Client: The target is a bacterial dUTP diphosphatase: MQKNDEILYIKRINKFKLPLPAYHKGNGLDLRTSQNITLKPGKKVLVPTGFSIALPKDSIGLIKDRSSLAKKSLHVLAGVIDEDYRGEIGILLINLGKETFHAEKGSRIAQLLILPTKKVKVVEKKKLSLTSRGKNGWGSSGLS

The starting nanobody is: EVQLVESGGGLVQAGGSLRLSCVASGIDVSRGNLAWYRQPPGNERDWVATIYGGLENYADSVKGRFTVSRDNAKNTLYLQMNSLEPEDTATYYCWDWNRAIWGQGTLVTVSS

Consultant: All structures and binding outcomes here are computed predictions, not measurements.

Client: Numbering each chain sequentially, take the binder mutations Y52N and L55F in CDR2. Y52 rests against the target's L46 and L92, and L55 against its K44.

Consultant: Computed binding goes down, and the mutant has no reliable docked position. A small, polar asparagine probably covers the leucines less well than tyrosine, though the two mutations can't be separated here.

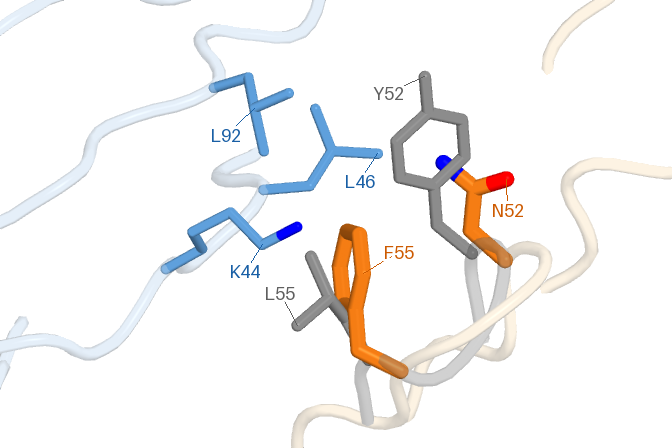
Y52N and L55F near target K44, L46 and L92, with old side chains gray, new ones orange and target residues blue. Dashes in these pictures mark polar contacts in a single prediction; the discussion ignores those that don't recur across predictions.

Client: What about W97K with N98Q, in CDR3? W97 lies against target L46, P48, E88 and G90 and shares a backbone hydrogen bond with E88. N98 touches and hydrogen-bonds to target Y85.

Consultant: The modelled interaction gets much weaker, with no dependable pose. Lysine puts a charge where a broad ring covered a largely nonpolar surface, a likely cost, although N98Q may contribute.

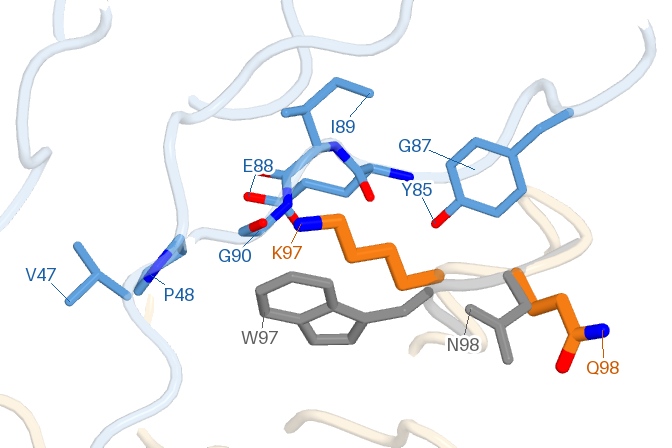
W97K and N98Q laid onto the earlier pose, near target P48, Y85, E88 and G90.

Client: And W97Q with N98Q, replacing those same residues?

Consultant: Computed binding again drops sharply, and the placement is uncertain. Avoiding the charge is not enough, perhaps because glutamine is also too polar for this patch. Both mutants share N98Q, however, so its part is unresolved.

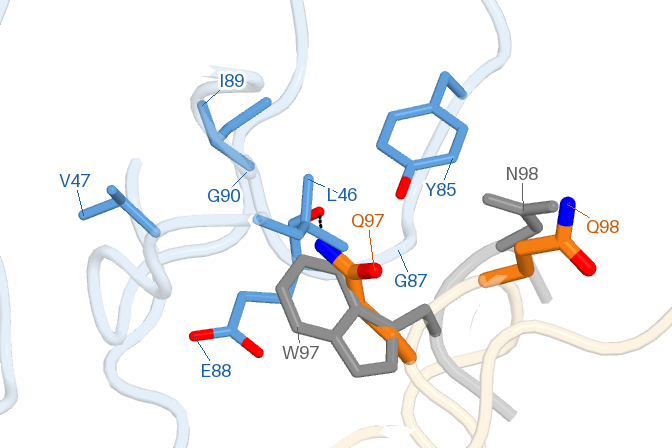
W97Q and N98Q near target L46, Y85, E88 and G90.

Client: Next is N98R with R99H. N98 has its bond to target Y85, while R99 has no lasting target contact.

Consultant: Computed binding goes up, and this mutant becomes the baseline. R98 gives up Y85 but forms a backbone-to-backbone hydrogen bond with target G87, which H99 just grazes. Over in CDR2, N57 gains hydrogen bonds to the backbone of target K44 and L46. The gain may reflect better seating of the loops, but neither mutation can be credited alone.

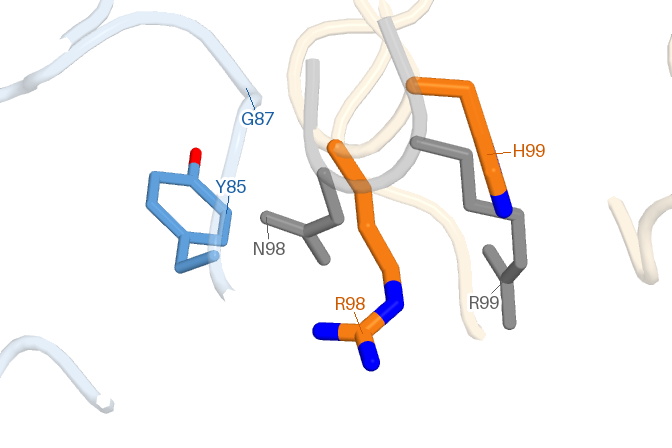
N98R and R99H near target Y85 and G87.

Client: How does G54D fare? This CDR2 glycine makes no consistent contact with the target.

Consultant: The modelled interaction gets stronger, so D54 joins the baseline. The aspartate has no consistent contact either, leaving the gain unexplained by contacts. An effect on loop shape or long-range charge attraction is possible.

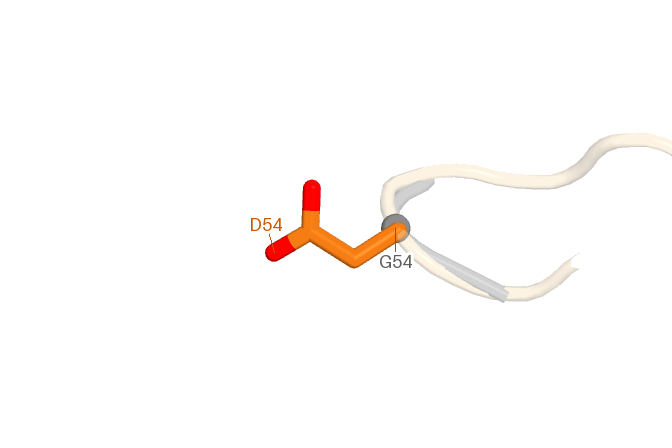
G54D, with no target residue close enough to be drawn.

Client: Consider N57D with W97M. N57 bonds to the backbone of target K44 and L46 and leans on V45. W97 still covers L46, P48, E88 and G90.

Consultant: Computed binding falls a long way. The pose shifts, and D57 loses the backbone bonds and only brushes V45. M97 keeps L46, P48 and E88, including the backbone bond, but loses G90. In the framework, the binder's E44 leaves target F16, and its D60 loses a hydrogen bond to target T38. Disturbing both loops plausibly unseats the binder.

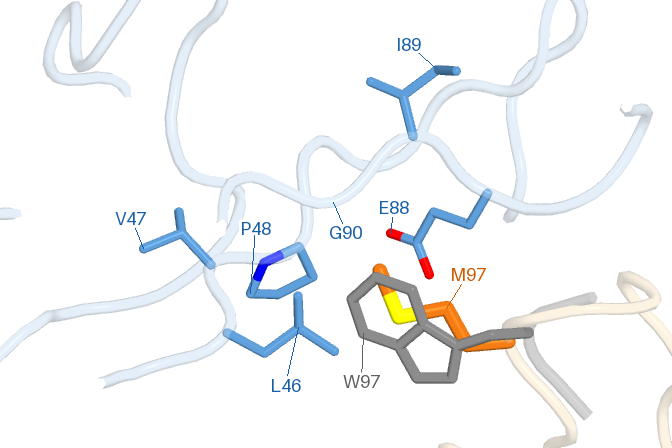
W97M near target L46, P48, E88 and G90.

Client: What does W97M do alone, with N57 left in place?

Consultant: The modelled interaction weakens, though less severely. M97 retains L46 and E88 but reaches neither P48 nor G90. The binder's Y52 picks up target L92, while the bonds from N57 to K44 and from D60 to T38 disappear. Methionine is suitably nonpolar, but seems too slender to replace the ring in this baseline.

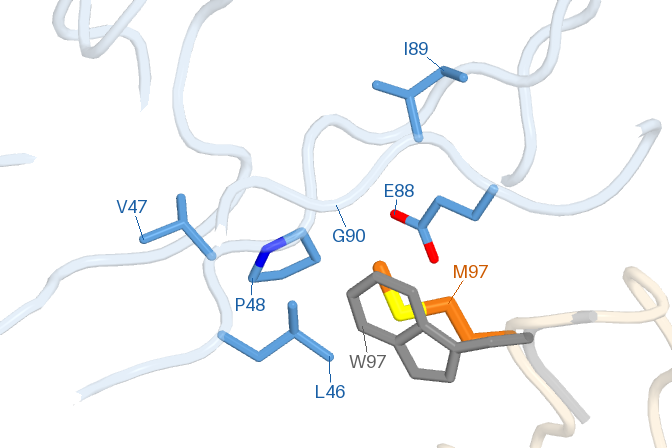
W97M beside target L46, P48, E88 and G90.

Client: Then there's G53E, at another CDR2 glycine without a lasting target contact.

Consultant: Computed binding goes down, and the baseline stands. E53 finds no regular partner, so the contacts offer no explanation. Losing glycine's flexibility might matter in this version of the loop.

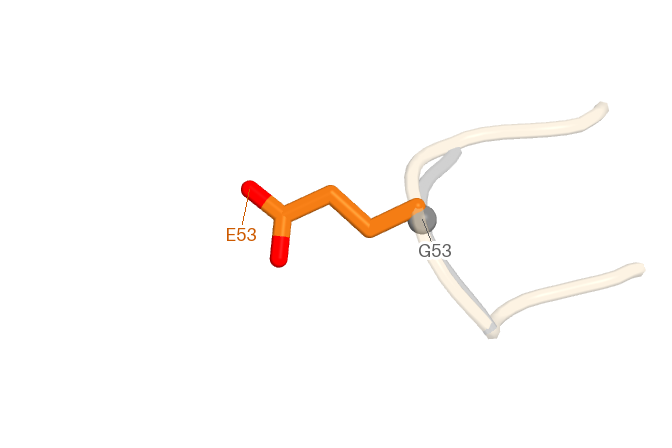
G53E, with no target residue near enough to show.

Client: Suppose the only mutation is N57D, at the residue that bonds to the backbone of target K44 and L46.

Consultant: The modelled interaction becomes far weaker, and no trustworthy pose emerges. Asparagine's amide can both donate and accept hydrogen bonds, whereas aspartate's carboxylate only accepts. That loss, plus a charge pressed against the target's backbone, probably explains why such a similar shape fails.

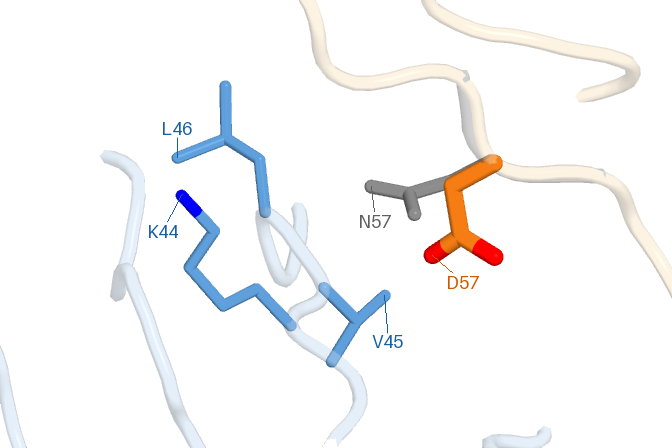
N57D laid onto the earlier pose, near target K44, V45 and L46.

Client: Now take N33A, G53E and L55F together. N33, in CDR1, skims target L46, G53 has no regular contact, and L55 rests on target K44.

Consultant: Computed binding rises, and all three enter the baseline. F55 spreads across target K44, V45, L46 and L92, Y52 gains L92, and D54 forms a salt bridge with K44. A33 still only skims L46, and E53 has no partner. The larger ring covering a nonpolar strand surface is an attractive explanation, but nothing isolates it. G53E lowered computed binding alone, and L55F was in a losing pair, so context evidently matters.

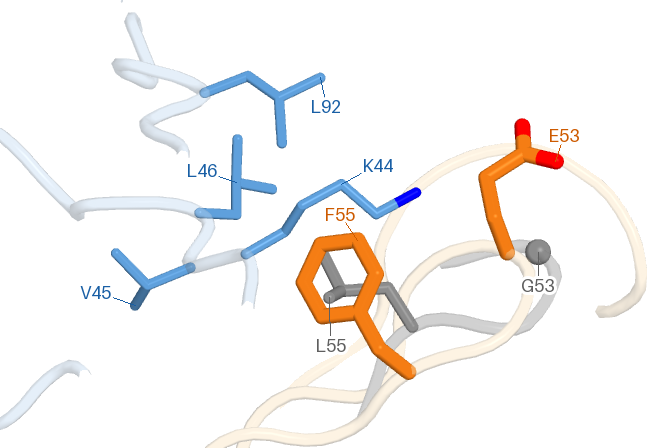
L55F and G53E near target K44, V45, L46 and L92.

Client: How does W97M behave on this baseline? W97 has its earlier contacts and an additional hydrogen bond to the backbone of target E88.

Consultant: Computed binding is essentially unchanged, and the baseline keeps tryptophan. M97 holds L46, P48, E88 and the backbone-to-backbone bond, while losing G90 and the additional bond. Perhaps the broader CDR2 contact now steadies the binder enough to tolerate a slimmer nonpolar residue.

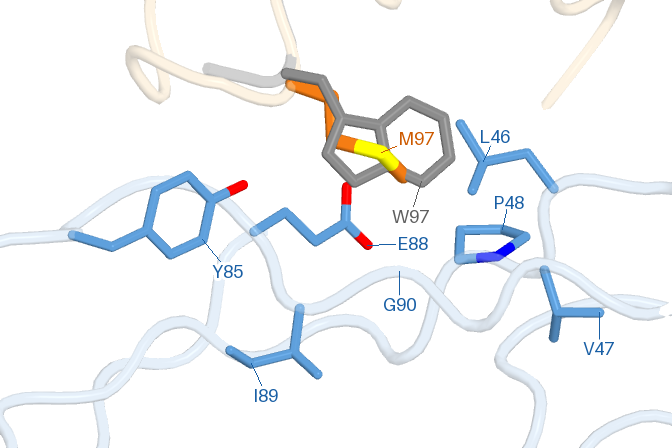
W97M among target L46, P48, E88 and G90.

Client: What if T50H and N57D accompany W97M? T50, in CDR2, has no consistent target contact, while N57 and W97 have their usual partners.

Consultant: The modelled interaction gets weaker. H50 meets target L46 and the framework's W47 bonds to target Q35, but D57 only grazes Q35 and V45, without the backbone bonds. The D54 salt bridge, F55's contact with V45 and D60's bond to T38 all go. M97 sits as it did alone, when it made little difference, so N57D is the likeliest cause, with T50H's role uncertain.

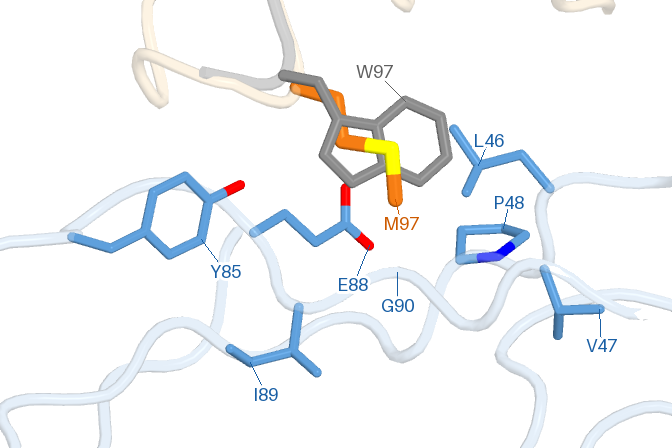
W97M with target L46, P48, E88 and G90 around it.

Client: What happens with Y52V, D54E and A100I? Y52 covers target L46 and L92, D54 pairs with K44, and A100, in CDR3, lightly touches R86 and G87.

Consultant: Computed binding drops steeply, leaving no credible pose. Valine may be too short to reach the leucines, glutamate may misplace the salt bridge, and isoleucine may crowd the target loop. Their effects can't be told apart.

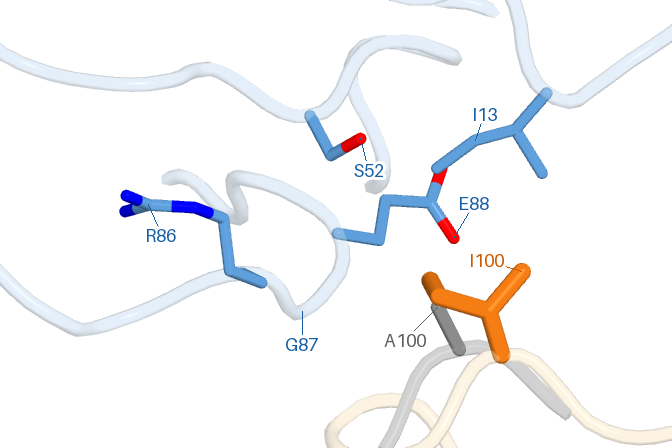
A100I near target I13, R86, G87 and E88.

Client: And W97K by itself, replacing the ring over target L46, P48, E88 and G90?

Consultant: The modelled interaction is much weaker, and the binder has no reliable placement. This time the lysine alone is responsible. Despite the acidic E88 nearby, the site appears to need nonpolar cover, which methionine can partly supply and lysine cannot.

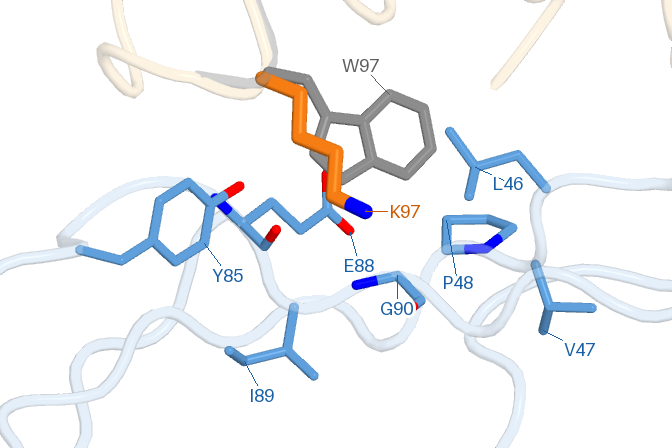
W97K laid onto the earlier pose, near target L46, P48, E88 and G90.

Client: What about N57D alone on this baseline, where N57 still bonds to the backbone of target K44 and L46 and touches V45?

Consultant: Computed binding goes down heavily. D57 loses both bonds and hardly reaches V45, and D60 lets go of target T38. The improved CDR2 apparently cannot make up for the missing amide.

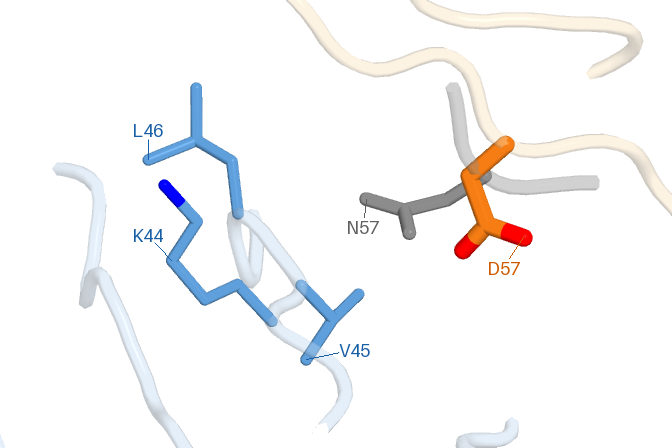
N57D beside target K44, V45 and L46.

Client: Which design comes out best, and what does this target want?

Consultant: The best carries N33A, G53E, G54D, L55F, N98R and R99H. Its predicted binding is far stronger than at the start, and its interface is modelled with confidence.

Its sequence is: EVQLVESGGGLVQAGGSLRLSCVASGIDVSRGALAWYRQPPGNERDWVATIYEDFENYADSVKGRFTVSRDNAKNTLYLQMNSLEPEDTATYYCWDWRHAIWGQGTLVTVSS

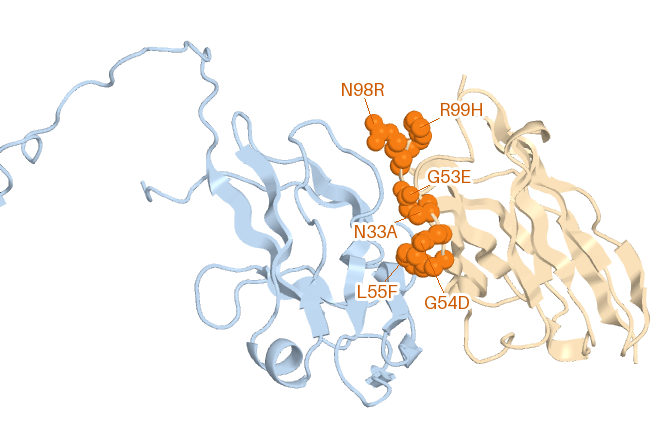
The final complex, with the target pale blue, the binder pale orange and side chains that differ from the start as orange spheres.

Consultant: The predictions favor nonpolar cover over the target's strands, together with hydrogen bonds to its backbone. Binder position 97 suits tryptophan, lying over target L46, P48 and G90 and bonding to E88. Methionine is tolerated only with the later CDR2. Position 57 needs asparagine's amide for the backbone of K44 and L46.

The favored design also has aromatic rings at 52 and 55 over target L46 and L92, aspartate at 54 paired with K44, and the backbone of R98 bonded to G87, though the evidence for 52, 55 and 98 comes from combined mutations. Around these, the unmutated W95 and W102 meet target I13, W95 bonds to E88, W47 rests on Q35, and D60 bonds to T38.

The predictions argue most clearly against aspartate at 57 and lysine at 97. Glutamine at 97 and smaller residues at 52 also look unfavorable, but appear only alongside other mutations.